# A nanobody against an HMG box protein, residue by residue

Our target is an HMG box domain-containing protein from Rhizophagus.

Here is the target sequence: MNININDINDDVDALNQEIANGPPLFPAPNIIPELITAQFTRRKCSRGKRRINGYGLFKLFIISQTSANSRVAINKVAGDLWNSATPDNKQEYINLCSQIN

And here is the starting nanobody, numbered sequentially like the target: EVQLVESGGGLVQAGGSLRLSCAASGSTFISVTMRWYRQAPGKQRELVASILLNGETYYVDSVKGRFTISRDNAENTLYLQMNSLKPEDTAVYYCWDMRDVLDILQYWGQGTQVTVSS

In silico complex, binder last:
């Protein structure tokens, strides 16, 4: 895999702009369970329970709010935002997972 | 396969109005997030407006108060009402649909031209 620094930076910049022009990521939007639960319920490839953690849920919400499809850029932005979030803000996403799991 | 078809573009005088429509075909699935983007000649494609499944809307500053995004979930159709149009609104407008966040399954329309003459 070749990593082009300019391509990653452009994707990161675009992703950050789209996040700024959408719902705030913190506090966790109360719509998240509706958006994400419908996605898990409609999947046909597994009948077993799907488990997701707080960071995973946070990242899925970011994916729902961007046209970016670079997983490298998404992982970088989501990781940076999560790592800088307060413990209370992280706990909001962790608590929402119980509504989905 | 989902196909997005935009309509309603055209030529309009500054100060005028247009209403864009985007119809999804081939699926009754309700989209998680739908958006309008636009791309002017020589510029990068930019976000215009977003609407979530629950009807919450978000707009870039340059169109706030002039544009209204809406969706009809029963018909899986997206709209953009554009009022008080300015020459700088001239662009190809694209419909965008986030269908599945687990697989990052998103769809783009082919675009509809909006031209605002001064």
């Amino acid at each position: 895999m070749n990593i082009n620094i300019n391509d990653i930076n452009d994707d990161v910049d675009a992703l950050n702009q789209e996040i700024a022009n959408g719902p705030p990521l913190f506090p966790a939007p109360n719509i998240i369970p509706e958006l994400i639960t419908a996605q898990f319920t409609r999947r046909k490839c597994s009948r077993g329970k799907r488990r997701i953690n707080g960071y995973g849920l946070f990242k899925l919400f970011i994916i729902s709010q961007t046209s970016a499809n670079s997983r490298v850029a998404i992982n970088k932005v989501a990781g940076d935002l999560w790592n800088s979030a307060t413990p209370d803000n992280k706990q909001e996403y962790i608590n929402l997972c119980s509504q989905i799991n | 396969e989902v196909q997005l078809v935009e309509s309603g573009g055209g030529l309009v005088q500054a100060g005028g109005s247009l209403r864009l429509s985007c119809a999804a075909s081939g699926s009754t699935f309700i989209s998680v997030t739908m958006r309008w983007y636009r791309q002017a000649p020589g510029k990068q494609r930019e976000l215009v407006a977003s609407i979530l499944l629950n009807g919450e809307t978000y707009y870039v500053d340059s169109v706030k108060g002039r544009f209204t995004i809406s969706r009809d979930n029963a018909e899986n159709t997206l709209y953009l009402q554009m009022n008080s149009l300015k020459p700088e609104d001239t662009a190809v407008y694209y419909c965008w649909d986030m269908r599945d966040v687990l697989d990052i399954l998103q769809y783009w329309g082919q675009g509809t031209q909006v031209t605002v003459s001064s």

Every structure and binding outcome here comes from computation rather than experiment.

## The CDR2 edge and the CDR3 tip

We begin with Tyr58Glu. Introduced into the binder, it gives a predicted affinity that is severely compromised. Tyr58, in CDR2, rests on the target's Gly22 and Pro23, a stretch of loop well suited to a flat aromatic ring. With glutamate, the nanobody finds no reliable placement, so I can only infer that a charged side chain is a poor stand-in for the ring. The starting design remains the current lead.

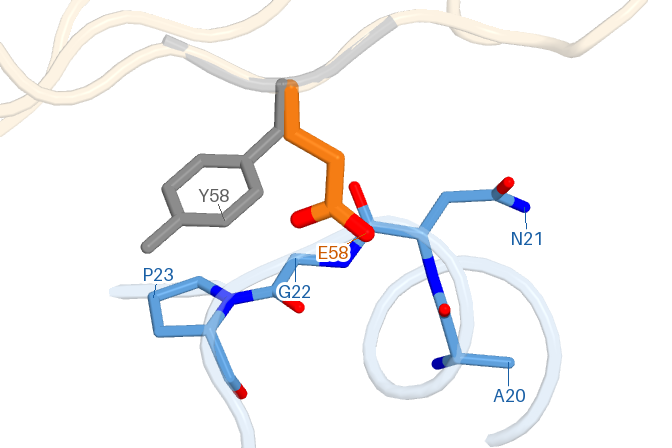
Tyr58Glu laid onto the earlier pose near target Asn21, Gly22 and Pro23, with the old side chain gray, the new one orange and target residues blue. Only one of the repeated predictions is pictured each time, with dashes for its possible hydrogen bonds; the text follows the consensus of the predictions, so the two can differ.

Next I flag Leu102Phe, in CDR3, as a predicted affinity gain. The leucine lies against the target's Phe40, Arg43 and Leu60. Phenylalanine keeps those partners and reaches target Gln39, while its backbone hydrogen-bonds to target Arg71. The backbone of binder Arg99 also gains a hydrogen bond to target Arg42. The larger ring probably fills this helical patch more completely. This mutant becomes the current lead.

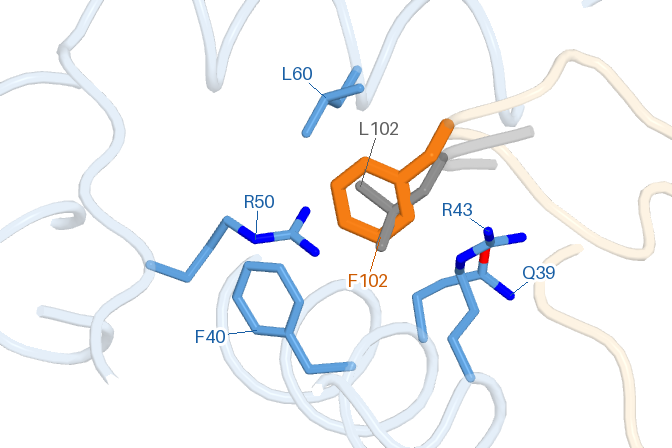
Leu102Phe among target Gln39, Phe40, Arg43 and Leu60.

## CDR1 and the body of CDR3

Now take Arg35Phe with Ile104Leu. The way I see it, the pair is a large loss for modelled binding. In the current lead, Arg35 of CDR1 forms a salt bridge with target Glu18 and a hydrogen bond to the backbone of target Gln65. Ile104 of CDR3 sits against the target's Ile63, Asn69 and Arg71. The mutant has no dependable bound structure. Phenylalanine cannot make arginine's polar bonds, which makes it my suspect, but the leucine may contribute too.

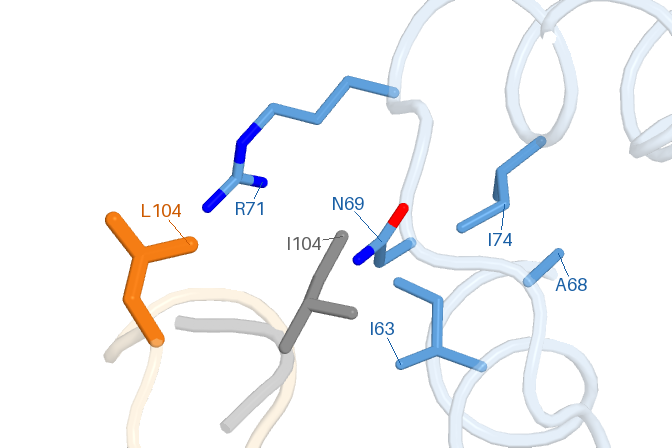
Ile104Leu laid onto the earlier pose near target Ile63, Asn69 and Arg71.

What about Phe102Asp against this target? The prediction is strongly unfavorable. We trade the ring that meets the target's Phe40 and Leu60 for a short carboxylate, and no convincing complex emerges. You might expect target Arg43 to welcome an acid, but this position seems to need nonpolar bulk, which both leucine and phenylalanine supply. We keep Phe102.

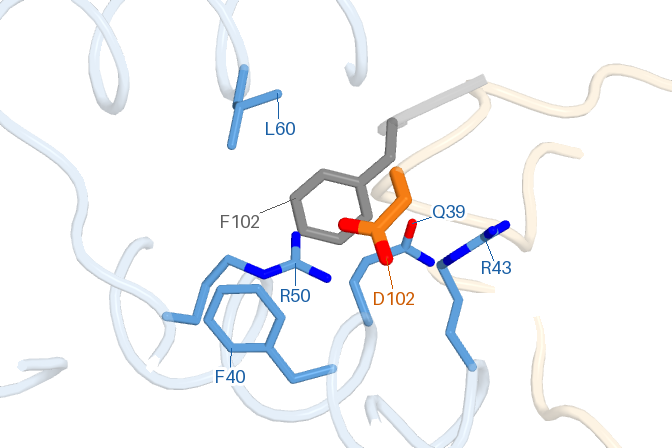
Phe102Asp laid onto the earlier pose near target Phe40, Arg43 and Leu60.

Between the current lead and the Met98Ile mutant, neither is predicted to be the better binder. Either side chain at this CDR3 position touches the target's Ile63 and Ser64, so one medium-sized hydrophobic residue apparently serves as well as the other. New contacts appear elsewhere, including a hydrogen bond from binder Tyr37 to target Ser67, without moving the outcome. Met98 stays.

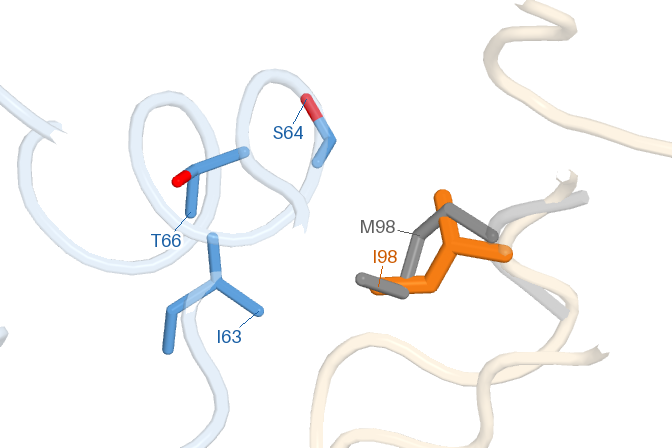
Met98Ile beside target Ile63, Ser64 and Thr66.

## The CDR1 and CDR2 face

Introduced together, Thr33Leu, Leu53Ser and Tyr58Trp give a computed affinity that is reduced. Binder Thr33 hydrogen-bonds to the target's Gln65 and Ser64 backbone; leucine cannot, and leans on target Leu35 instead. Binder Leu53 covers target Glu34 and Leu35, whereas serine only grazes Glu34. Tryptophan fails to hold the target loop where tyrosine sits, and binder Arg35 loses its salt bridge. With so much disturbed, I cannot blame any single substitution, and none is kept.

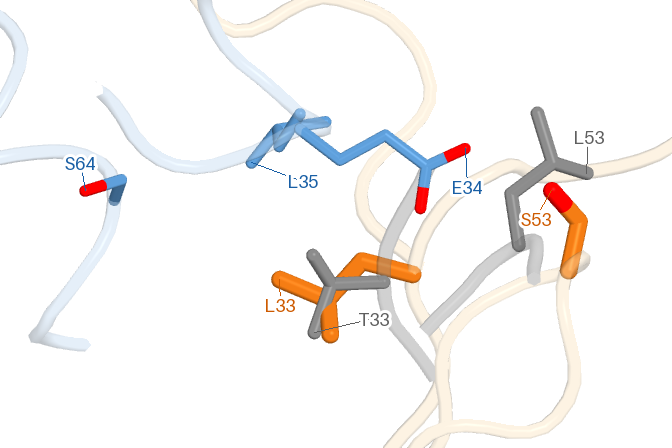
Thr33Leu and Leu53Ser near target Glu34, Leu35 and Ser64, with the old binder laid onto the new pose.

The flag on Phe29Ser, Ile30Ser and Gly55Val reads as an expected gain in affinity. None of these binder positions steadily touches the target in the current lead. Afterward, in CDR1, Ser29 just brushes target Arg42 and Ser30 remains uninvolved. In CDR2, Val55 meets target Ile31, and its neighbor Leu52 picks up the target's Ile31, Leu35 and Gln65. Some contacts go, including that of binder Asn54 with target Ile31. Better hydrophobic packing by CDR2 is a plausible reason, though the credit belongs to the set. All three enter the current lead.

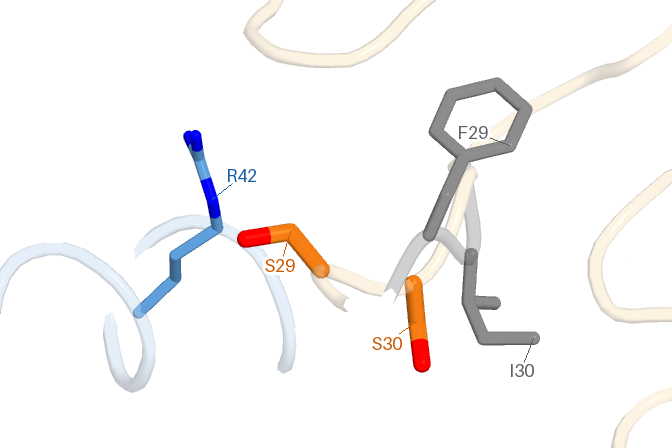
Phe29Ser and Ile30Ser with target Arg42.

As I read the prediction, Leu52Val with Tyr58Arg is a heavy loss for binding. The nanobody shifts on the target. Its Val52 now touches target Ser64 in place of the patch around Ile31 and Leu35, and its Arg58 leaves the target's Asn21 to Pro23 loop for Gln65. Binder Thr33 loses its hydrogen bonds and binder Arg35 its salt bridge. I infer that the original CDR2 pair helps hold the whole face in register, and we retain it.

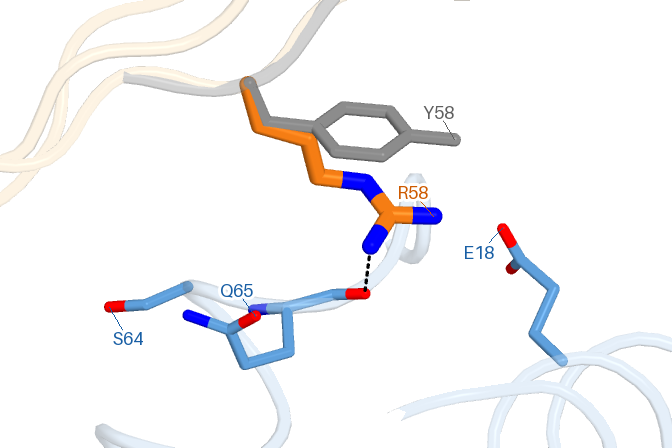
Tyr58Arg near target Glu18, Ser64 and Gln65, with the old binder laid onto the new pose.

## The CDR3 core and the charged contacts

Consider Met98Phe, Asp100Phe and Val101Pro. Against this target, the combination is computed to be very unfavorable. In the current lead, Met98 touches target Ile63 and Asp100 pairs with target Arg43. Binder Val101 nestles among the target's Gln39, Leu60, Ile63 and Ser64, with a backbone hydrogen bond to Gln39. The mutant cannot be placed with confidence. Proline removes a backbone NH and restricts the loop, and the new rings may crowd it, but we cannot separate these effects.

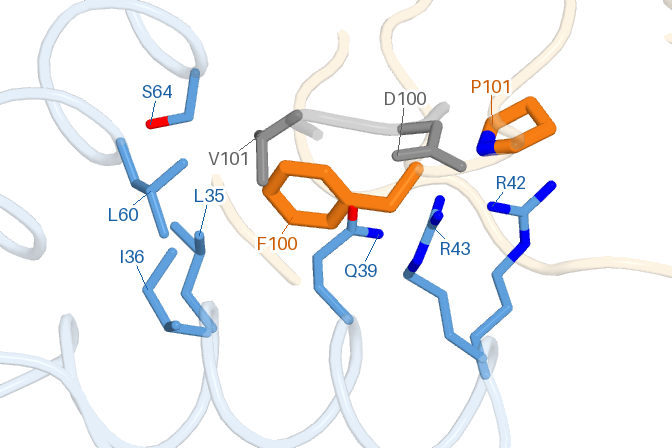
Val101Pro and Asp100Phe laid onto the earlier pose near target Gln39, Arg42, Arg43 and Leu60.

Which is expected to bind better, the current lead or a mutant with Leu53Met and Asp103Lys? Neither. Methionine covers the same target residues as leucine: Ile31, Glu34 and Leu35. Lysine gives up the salt bridge to target Arg43 and scarcely reaches target Arg71, and binder Asp100 loses its own bridge to Arg43. Those bridges may therefore matter less than they appear to, unless the methionine compensates. The current lead is unchanged.

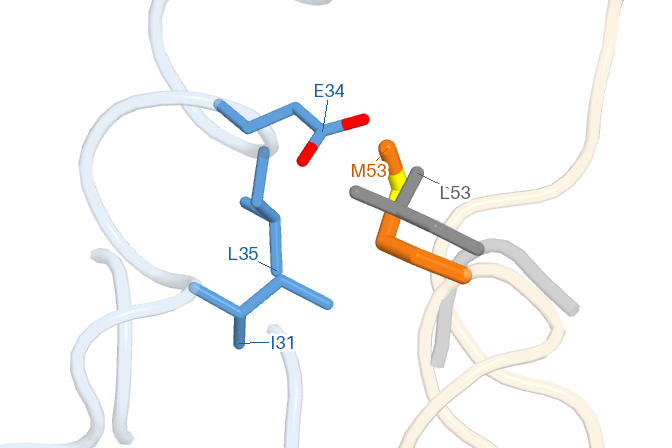
Leu53Met against target Ile31, Glu34 and Leu35.

Put into the binder together, Arg35Lys and Asp100Trp give a predicted affinity that is sharply lower. There is no trustworthy complex to inspect. Lysine keeps the charge but lacks the broad guanidinium group with which arginine can engage both Glu18 and the Gln65 backbone of the target. Tryptophan puts bulk where aspartate pairs with target Arg43. Since that bridge looks dispensable in the previous mutant, I lean toward position 35 as the cause, without ruling out the tryptophan.

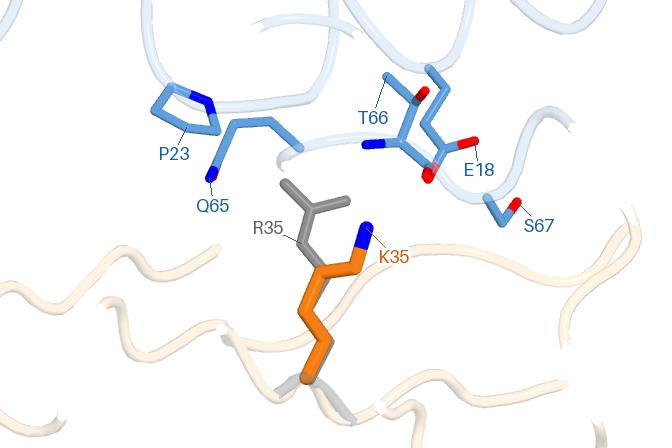
Arg35Lys laid onto the earlier pose near target Glu18, Gln65 and Thr66.

For Asp103Glu, the flag is a probable non-event for computed affinity. Glutamate is one methylene longer and makes the same salt bridge with target Arg43. Taken with the lysine result, this suggests a tolerant position on the binder. We stay with aspartate.

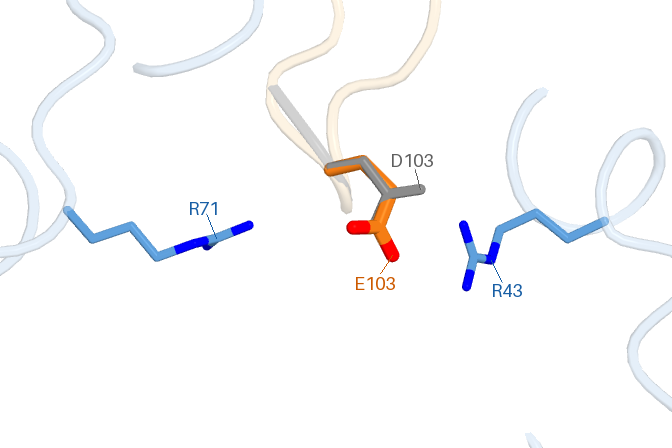
Asp103Glu with target Arg43 and Arg71.

## Hydrogen bonds and packing across the loops

The way I see it, Thr33Ser leaves modelled binding about where it is. Serine keeps a hydroxyl and the hydrogen bond to the backbone of target Ser64, but drops the one to target Gln65. That bond to Gln65 thus appears expendable. The substitution is not carried forward.

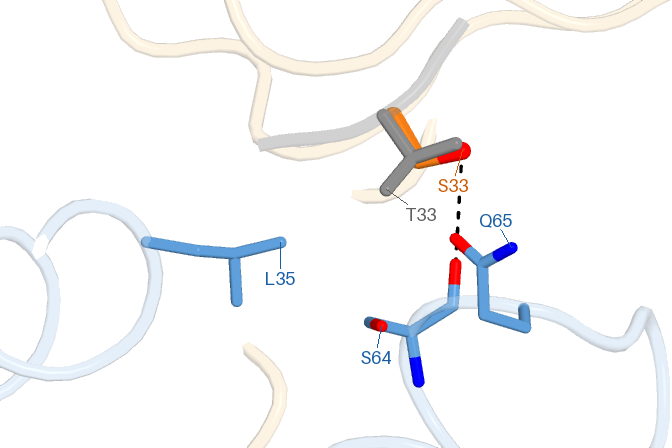
Thr33Ser near target Leu35, Ser64 and Gln65.

And Arg99Glu, facing this target? Highly unfavorable, the prediction says. Binder Arg99 contacts target Gln39 through its backbone, so you might think the side chain is free to vary. Yet the mutant adopts a different pose, in which Glu99 has no lasting contact with the target. The contacts do not explain this. Perhaps another acid beside the binder's Asp100 and Asp103 changes the shape of CDR3. Arg99 stays.

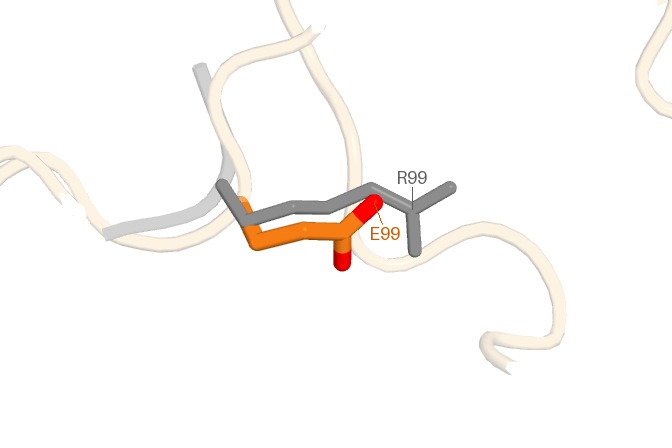
Arg99Glu, with the old binder laid onto the new pose and no target residue close enough to draw.

Of the current lead and the Tyr58Phe mutant, the better predicted binder is neither. Without the hydroxyl, the hydrogen bond to the backbone of target Asn21 goes, but the ring still lies across the target's Asn21, Gly22 and Pro23. Set beside the glutamate result, this points to the ring as the useful part. We continue with tyrosine.

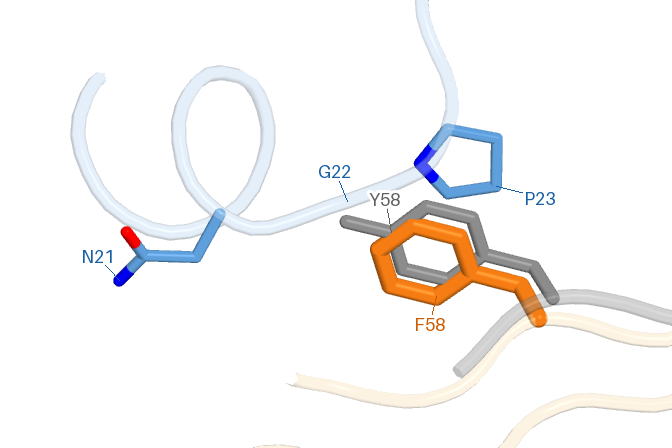
Tyr58Phe against target Asn21, Gly22 and Pro23.

Introduced as a pair, Thr33Asn and Leu53Met give a predicted affinity that is improved. Asparagine keeps the hydrogen bond to the backbone of target Ser64 and, like serine, lacks the one to Gln65. Methionine again covers the target's Ile31, Glu34 and Leu35. Nearby, binder Arg35 gains a hydrogen bond to target Gln65 and binder Tyr58 settles against target Asn21, while binder Leu52 lets go of Gln65. These small adjustments offer no clear explanation, and neither substitution is tested alone. Both join the current lead.

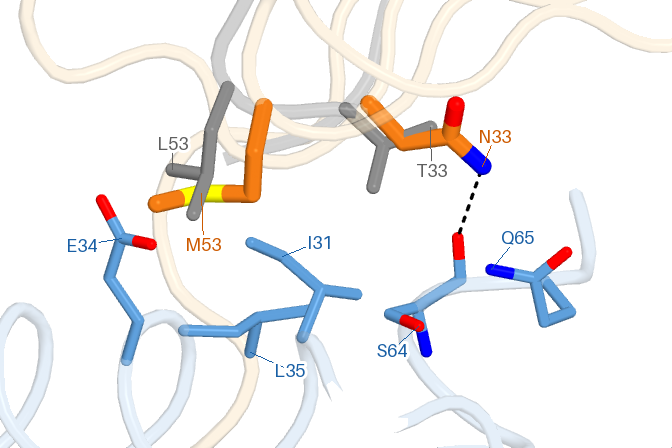
Thr33Asn and Leu53Met with target Ile31, Glu34, Leu35, Ser64 and Gln65.

I flag Val101Asn as a large expected loss of affinity. Asparagine still touches the target's Leu60, Ile63 and Ser64, and even hydrogen-bonds to the Leu60 backbone. But binder positions 101 and 99 both lose their backbone hydrogen bonds to target Gln39. My reading is that a polar amide fits poorly in this largely nonpolar spot and pulls the loop away from Gln39. We keep valine.

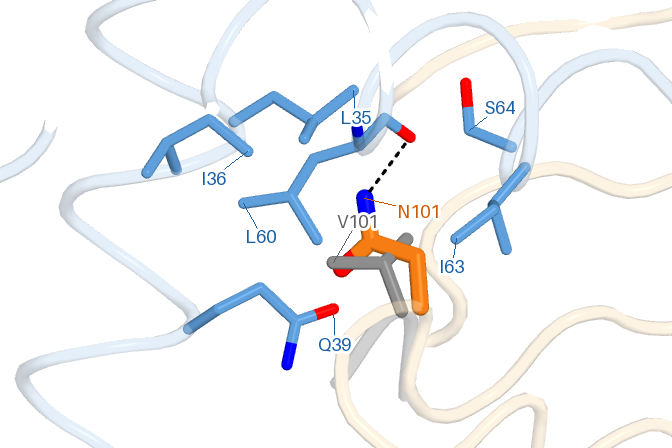
Val101Asn among target Gln39, Leu60, Ile63 and Ser64.

## The whole interface

The best design overall carries Phe29Ser, Ile30Ser, Thr33Asn, Leu53Met, Gly55Val and Leu102Phe. It is predicted to bind far better than the starting nanobody, with a confidently modelled interface.

Here is its sequence: EVQLVESGGGLVQAGGSLRLSCAASGSTSSSVNMRWYRQAPGKQRELVASILMNVETYYVDSVKGRFTISRDNAENTLYLQMNSLKPEDTAVYYCWDMRDVFDILQYWGQGTQVTVSS

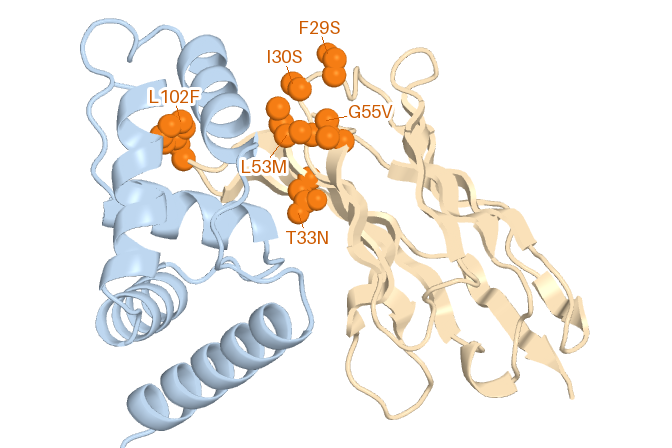
The final complex, with the target pale blue, the binder pale orange and side chains that differ from the start as orange spheres.

So what does this target want? In the binder's CDR3, the predictions favor a compact nonpolar valine at 101 and a phenylalanine at 102, covering the target's Phe40, Leu60 and Ile63, with the loop backbone bonded to target Gln39. They also favor keeping arginine at 99. Position 98 accepts methionine or isoleucine, and 103 accepts either acid.

In CDR1, they favor a small hydrogen-bonding residue at 33 for the backbone of target Ser64, and arginine at 35 for target Glu18 and Gln65, although that arginine is only ever replaced alongside another substitution. In CDR2, they favor tyrosine or phenylalanine at 58 over target Gly22 and Pro23, and hydrophobic residues at 52 and 53 against target Ile31 and Leu35. The binder's serines at 29 and 30 and valine at 55 are supported as a group.

The clearest things to avoid, by these predictions, are an acid at binder position 58, 99 or 102 and a polar amide at 101. Where you must choose, they favor preserving the nonpolar packing and the bonds to the CDR3 backbone over the salt bridges to target Arg43.